Scientist: A tyrosine at the very end of the target's chain forms part of the site on this bacterial protein, restriction endonuclease fold toxin 9. We start with an 81-residue minibinder.

Target: MEIRWLIFYVIEPFKSGSILNYQIHKYIIRSKTYTKSSLKLGRQMHKQYMAHLHNPTKGRYKEYNEIPGIRPDFVDFNTGTIYELKPYNPRAIAQGKRQLKKYKRIFEQERGGKWKTVLHVY

Starting binder: QLLSEDDEDIKEYNKQMKKRAKIAAKELKKIGFSKKQAKKLAKMLAKAPKPILVDGDEEAYMDYYYNIGNETLAYYYRLLQ

Modelled complex:
């Protein structure tokens, strides 16, 4: 029994924001229409990406820039999570996975503990 | 001069967001939103970046939806008012 199936049937608050957002994103991803990599589109999407969540007093940093050689799209130090945004296409997804694997290694080396990764697409 | 290649890519992206918005609105209506609310919210959510589960890191995936995703959705819901 898949964990996603359990979430769907065990957690029932259809009006819960977190469950609603997950369900909607799941169905939208079923589309096989890829997003072509584009510099201008990418700049627009990165500008708004998680910008409303940037809050250093809560340990959340958009475009974290304190480690030479890398700039993760978003870091949450409270949860130990590193976020990256890529267009929804196979090549960009593979690149994003490689970037997040590198960031996870560096953050675990520099700060200790276990770090988590999330790859977002647009 | 005509549209640049990047401008054409943005136009195609916007076309795909229209398709995503239709799918999202259908799901929102199934869970109790009115047709009008579902249409507005779906347009906003269709533009939002979507998480993809990477390497089975389900804890981070759920952290996004429970802890950060609610702030994102609440922000968009306020914009519906």
């Amino acid at each position: 029994m898949e964990i996603r199936w359990l979430i769907f049937y065990v957690i029932e608050p259809f009006k819960s924001g977190s469950i609603l957002n997950y369900q909607i994103h799941k169905y939208i991803i079923r589309s096989k229409t890829y997003t072509k990599s584009s510099l201008k589109l990418g700049r627009q999407m990165h500008k708004q990406y998680m910008a409303h969540l940037h809050n250093p007093t809560k340990g959340r940093y958009k475009e974290y820039n304190e480690i030479p050689g890398i700039r993760p799209d978003f870091v949450d130090f409270n949860t130990g999570t590193i976020y990256e945004l890529k267009p929804y296409n196979p090549r960009a997804i593979a690149q994003g996975k490689r970037q997040l694997k590198k960031y996870k290694r560096i953050f675990e080396q520099e700060r200790g503990g276990k770090w988590k990764t999330v790859l977002h697409v647009y | 001069q005509l549209l640049s290649e990047d401008d054409e890519d943005i136009k195609e992206y916007n076309k795909q967001m229209k398709k995503r918005a239709k799918i999202a609105a259908k799901e929102l209506k199934k869970i109790g939103f009115s047709k009008k609310q579902a249409k507005k919210l779906a347009k906003m959510l269709a533009k939002a970046p979507k998480p993809i589960l990477v390497d089975g890191d389900e804890e981070a995936y759920m952290d996004y939806y429970y802890n950060i995703g609610n702030e994102t959705l609440a922000y968009y819901y306020r914009l519906l008012q």

How should I read the results?

Colleague: Every structure and outcome here is a computer model's prediction of the interface, with nothing measured at the bench. Each mutant is built on the running best and compared with it, and its edits carry forward only if it takes over.

Scientist: What about I52→V? This binder loop residue touches target I93 and V121 and pairs its backbone with target L119.

Colleague: Predicted affinity holds steady. Valine gives up I93 but keeps V121 and the backbone hydrogen bond, which may matter more than side-chain length.

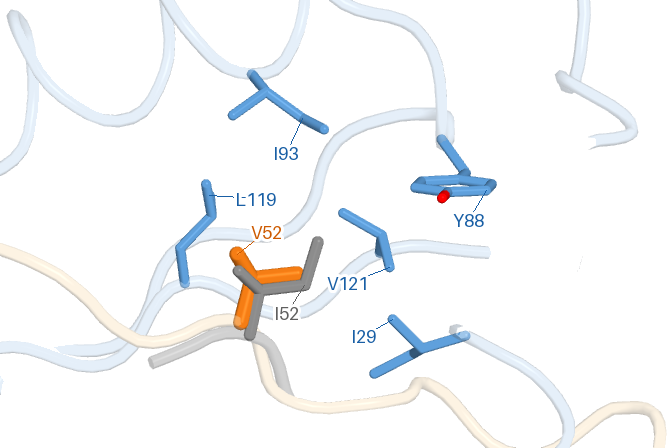
I52→V near target I93, L119 and V121, with the old side chain gray, the new one orange and target residues blue. Here and below, any dashes link polar atoms that lie close in one sampled model; the text follows the consensus of the predictions, so the two can differ.

Scientist: And Y13→E + L28→F + Y61→W? Y13 lies against target T35, L41, M45 and Y122, while L28 meets target L20 and Y61 meets target Y22.

Colleague: The predicted loss is large, with no reliable binding arrangement. A charge replacing a ring in a mostly hydrophobic pocket is a plausible cause, but either bulkier substitution could contribute.

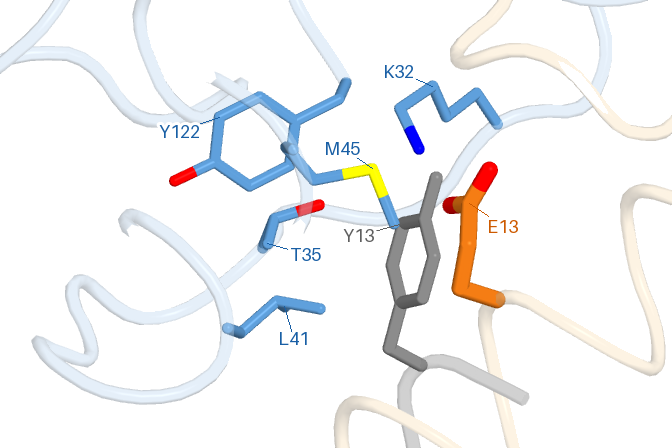
Y13→E among target T35, L41, M45 and Y122.

Scientist: What does P49→H do? The proline rests on target Y49, L85 and H120.

Colleague: It is predicted to be harmless. The binder shifts, and histidine hydrogen-bonds to target N21, while binder K50 loses its backbone bond to target V121. Gains and losses seem to cancel.

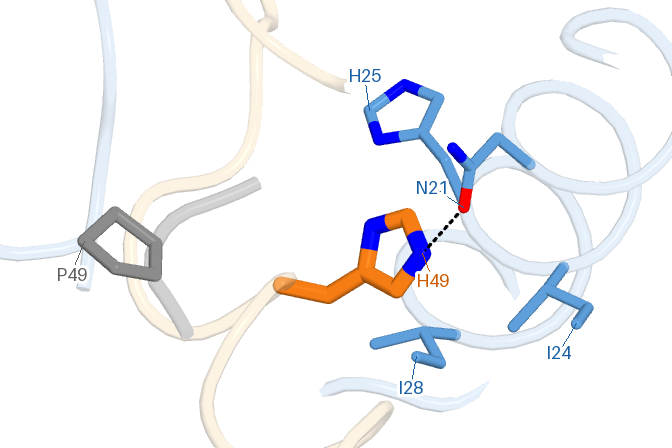
P49→H near target N21 and H25, with the old binder laid onto the new pose.

Scientist: Consider Y13→E + Y65→K. Y13 occupies that pocket, and Y65 lies on target S18, N21 and Y22, hydrogen-bonding to S18 and H25.

Colleague: Predicted affinity falls sharply, and the model cannot place the binder with confidence. Both mutants carrying Y13→E fare badly, which casts suspicion on it, though losing the well-connected Y65 could also be costly.

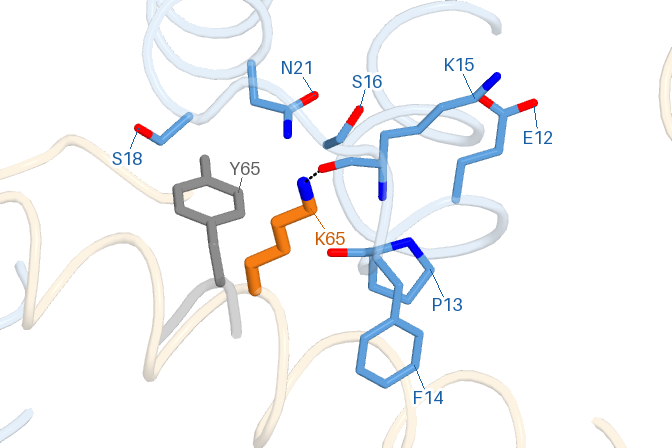
Y65→K near target F14, S18 and N21.

Scientist: How about R20→L, in the binder's first helix? The arginine touches target I28.

Colleague: That brings a predicted gain and becomes the running best. Leucine keeps I28 and adds target S31 and K32. A compact hydrophobic side chain probably fits against I28 and the lysine's carbon chain better than a flexible, positively charged one.

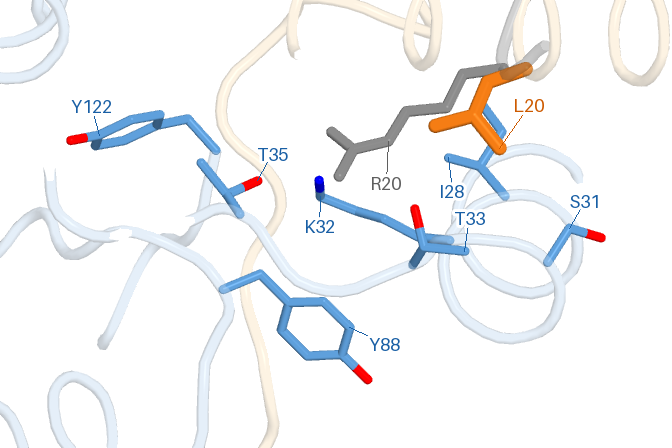
R20→L beside target I28, S31 and K32.

Scientist: Take L45→I + D57→Y. L45 touches target I24, with a backbone bond to target H25, and D57 hydrogen-bonds to the backbone of target T117.

Colleague: The predicted effect is neutral. Isoleucine preserves both contacts, while tyrosine finds no lasting partner, so the aspartate's bond appears dispensable.

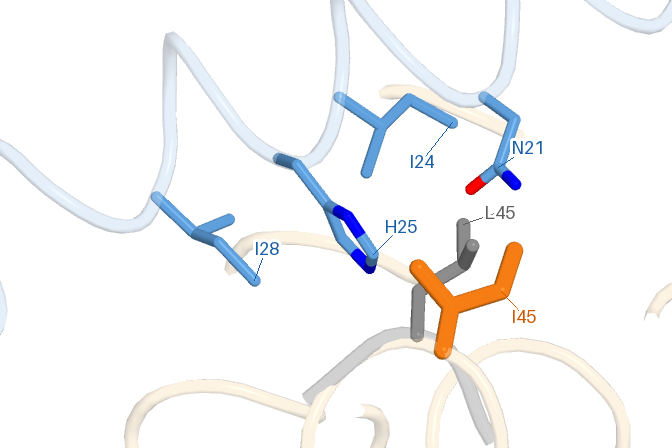
L45→I beside target I24 and H25.

Scientist: And M62→Y, where methionine leans on target Y22?

Colleague: The two designs are level by the score. Tyrosine makes no consistent contact, suggesting that this position contributes little.

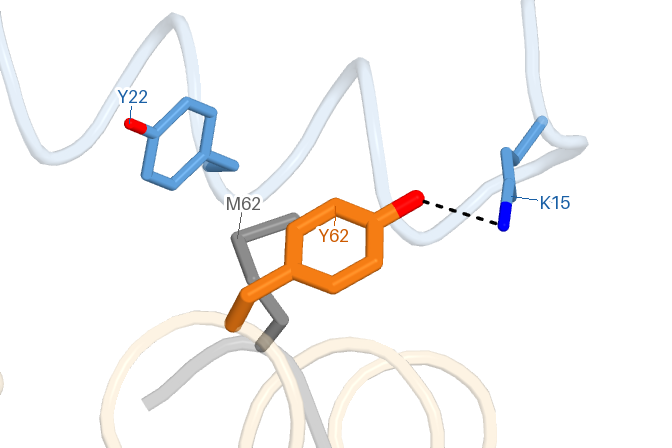
M62→Y near target K15 and Y22.

Scientist: What of F33→W + L73→I + Q81→M? F33 touches target L6 and L20, L73 touches target N21, and Q81 has no regular partner.

Colleague: Predicted affinity is essentially unchanged. Tryptophan and methionine make no stable contact, and isoleucine only grazes N21. The lost contacts are probably peripheral.

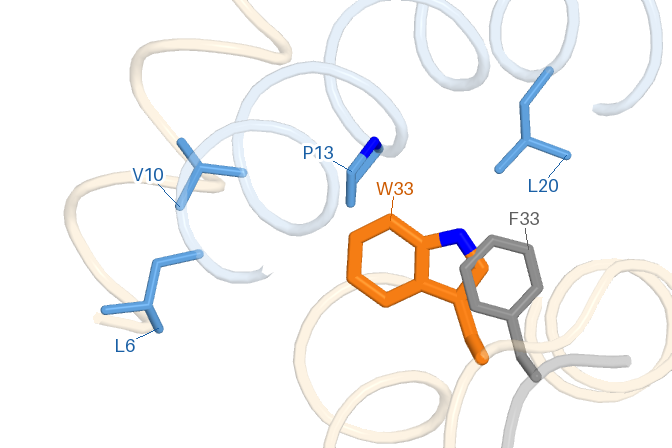
F33→W near target L6 and L20.

Scientist: How does Y64→W + G69→D fare? Y64 sits against target H120, and G69 just brushes target N21.

Colleague: There is no predicted gain or loss. Tryptophan also reaches target L53 and Y83, but aspartate has no partner and binder Y65 loses its bond to target H25, perhaps offsetting the extra packing.

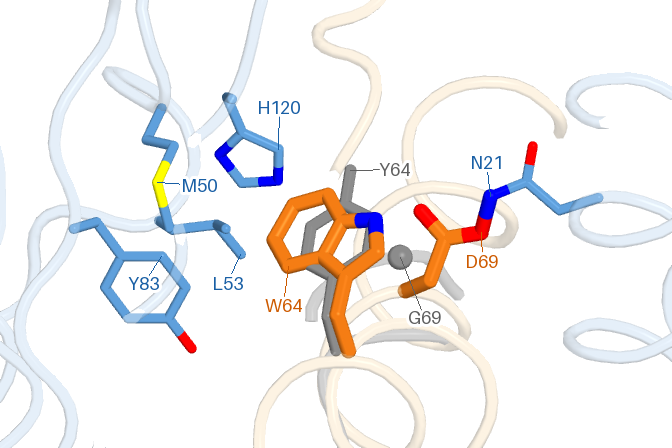
Y64→W + G69→D with target N21, L53, Y83 and H120.

Scientist: Consider Q37→I + K50→F + Y75→Q. Q37 makes no steady contact, K50 lies on target I28 and I29 with a backbone bond to V121, and Y75 touches target H52.

Colleague: The combination is predicted to be harmless. Phenylalanine keeps the lysine's contacts and adds target H25 and K32, while neither other new residue engages. Better packing at binder position 50 might be masked by weaker contact with H52.

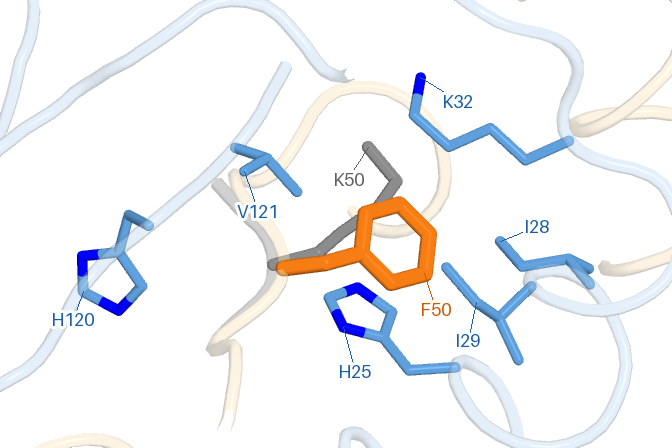
K50→F among target H25, I28, I29 and K32.

Scientist: And L20→N + T72→L? Binder L20 covers target I28, S31 and K32, and T72 hydrogen-bonds to target H52.

Colleague: This mutant is inferior by the score. Asparagine retains only I28, and the new leucine loses H52. That fits a hydrophobic preference at binder position 20, but the missing hydrogen bond may share the blame.

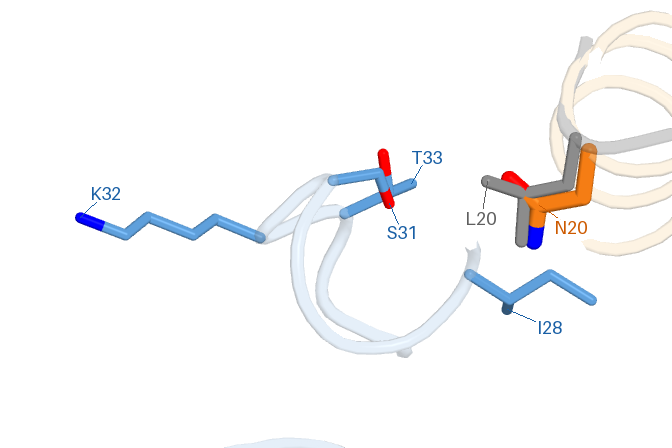
L20→N beside target I28, S31 and K32.

Scientist: What about Q16→H + P49→M + K50→L? Q16 hydrogen-bonds to target T33, P49 touches target Y49 and H120, and K50 lies on target I28 and I29, paired with V121.

Colleague: The predicted effect is strongly negative, leaving no dependable model of the complex. Each loop position tolerates another substitution, so the cause is unclear. Changing both together, or disturbing Q16, might be responsible.

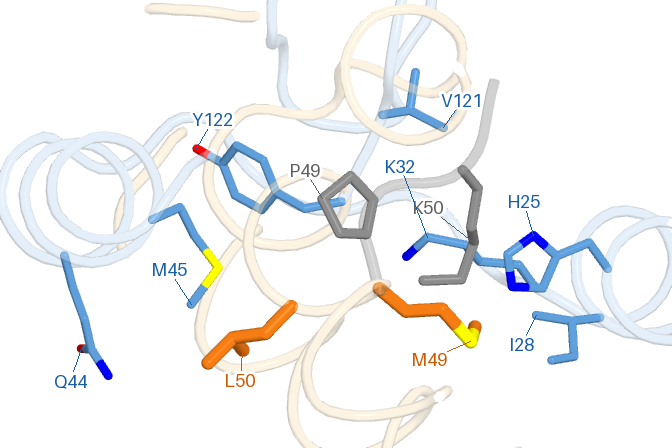
K50→L + P49→M near target H25, I28 and V121, with the mutant laid onto the earlier design's pose.

Scientist: Take L28→P + Y65→H + G69→S. L28 touches target L20 and I24, Y65 engages target S18, N21, Y22 and H25, and G69 skims N21.

Colleague: Predicted affinity falls steeply, and the binder's placement becomes uncertain. Proline may disrupt the first helix, and histidine may not replace the tyrosine's packing, but the edits cannot be separated.

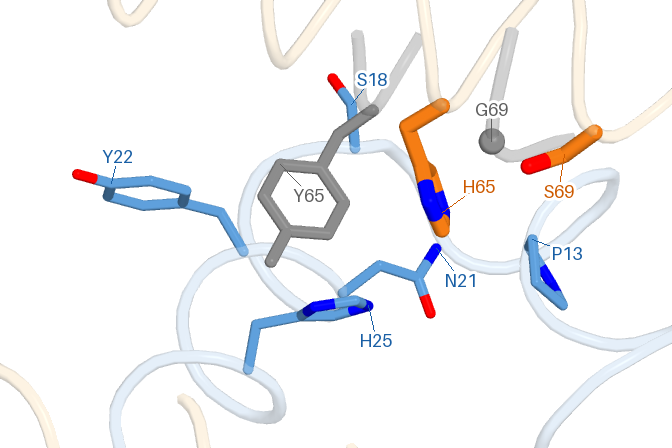
Y65→H + G69→S near target S18, N21, Y22 and H25.

Scientist: How about I52→F + D57→Y? I52 touches target I93, L119 and V121, and D57 bonds to the backbone of target T117.

Colleague: It ties with the running best by the score. Phenylalanine trades V121 for target Y88 and K97, and tyrosine hardly reaches T117. As with valine, the backbone bond to L119 survives, which may explain the tolerance at binder position 52.

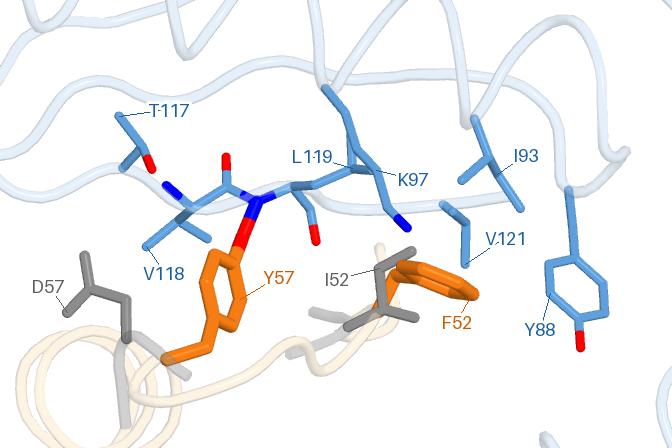
I52→F + D57→Y near target Y88, I93, K97, T117 and L119.

Scientist: And I31→A + N70→G? I31 touches target L20, and N70 hydrogen-bonds to target S18.

Colleague: Predicted affinity rises, making this the running best. Alanine still touches target L20, glycine bonds to S18 through its backbone, and binder E27 gains target I24. Smaller side chains may let the helices settle closer, though neither edit can be credited alone.

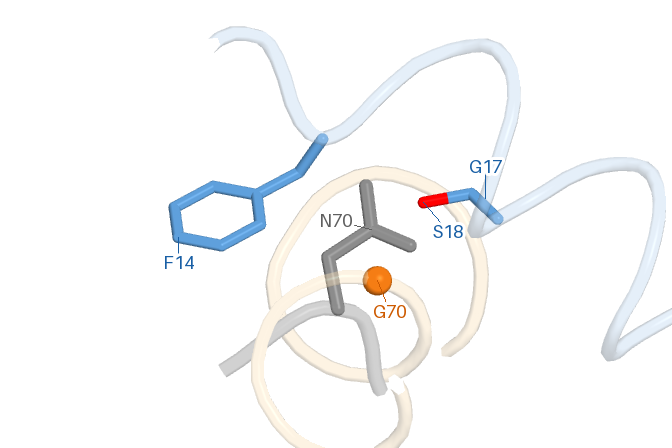
N70→G beside target F14, G17 and S18.

Scientist: What does K50→I + L53→P + L73→F do? K50 lies on target H25, I28 and I29, binder L53 has no regular partner, and L73 touches target G17.

Colleague: The set is predicted to be helpful and becomes the running best. Isoleucine keeps those contacts and the backbone bond to target V121, while phenylalanine adds target L20. Proline stays off the target but may stiffen the loop. Branched isoleucine suits strand-like pairing and hydrophobic neighbors, although any of the edits could supply the gain.

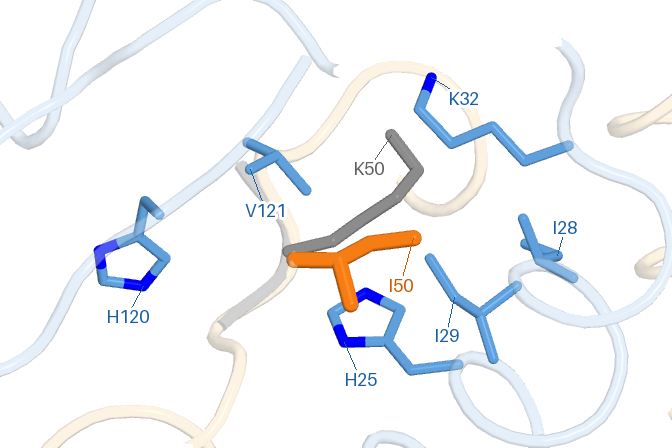
K50→I among target H25, I28, I29 and V121.

Scientist: And L45→V, where leucine touches target I24?

Colleague: Predicted affinity stays about the same. Valine keeps I24 and makes a backbone bond to target H25, as isoleucine does, so the exact hydrophobic shape seems unimportant.

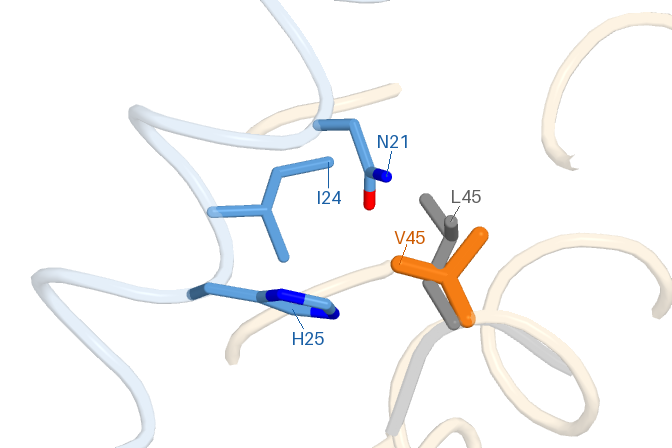
L45→V beside target N21, I24 and H25.

Scientist: Which design comes out best overall?

Colleague: The one carrying R20→L + I31→A + K50→I + L53→P + N70→G + L73→F. It is far superior to the start by the score, and its interface is predicted with confidence.

Final binder: QLLSEDDEDIKEYNKQMKKLAKIAAKELKKAGFSKKQAKKLAKMLAKAPIPIPVDGDEEAYMDYYYNIGGETFAYYYRLLQ

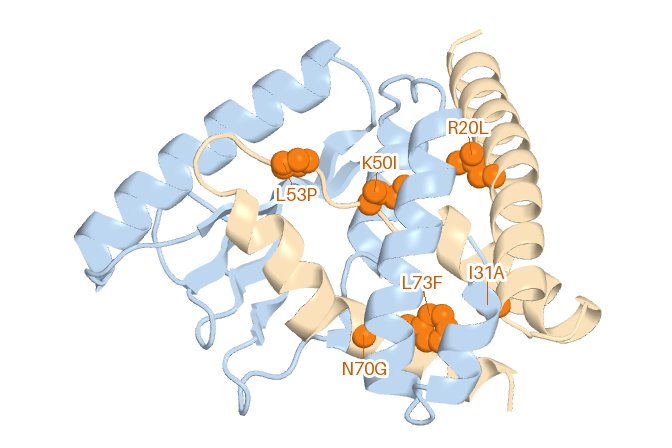
The final complex, with the target pale blue, the binder pale orange and side chains that differ from the start as orange spheres.

Scientist: So what does this target want from a binder?

Colleague: The predictions favor hydrophobic cover for the target helix running through L20, I24, I28 and I29. Leucine at binder position 20 has the clearest support, since that edit helps on its own. Isoleucine at 50, phenylalanine at 73 and small residues at 31 and 70 are favored as parts of combinations. The binder loop pairs its backbone with target V121 and L119, and accepts hydrophobic side chains of several sizes at 52.

The predictions also favor keeping binder Y13 in the pocket formed by target L41, M45 and Y122, and binder Y65 against target N21, Y22 and H25. Mutants replacing either fare badly, though always with other edits present. Avoid charges at those positions, proline within the first helix, and a small polar residue at binder position 20 combined with loss of the bond to target H52. Extra bulk at binder positions 33, 57 and 62 brings no evident predicted benefit.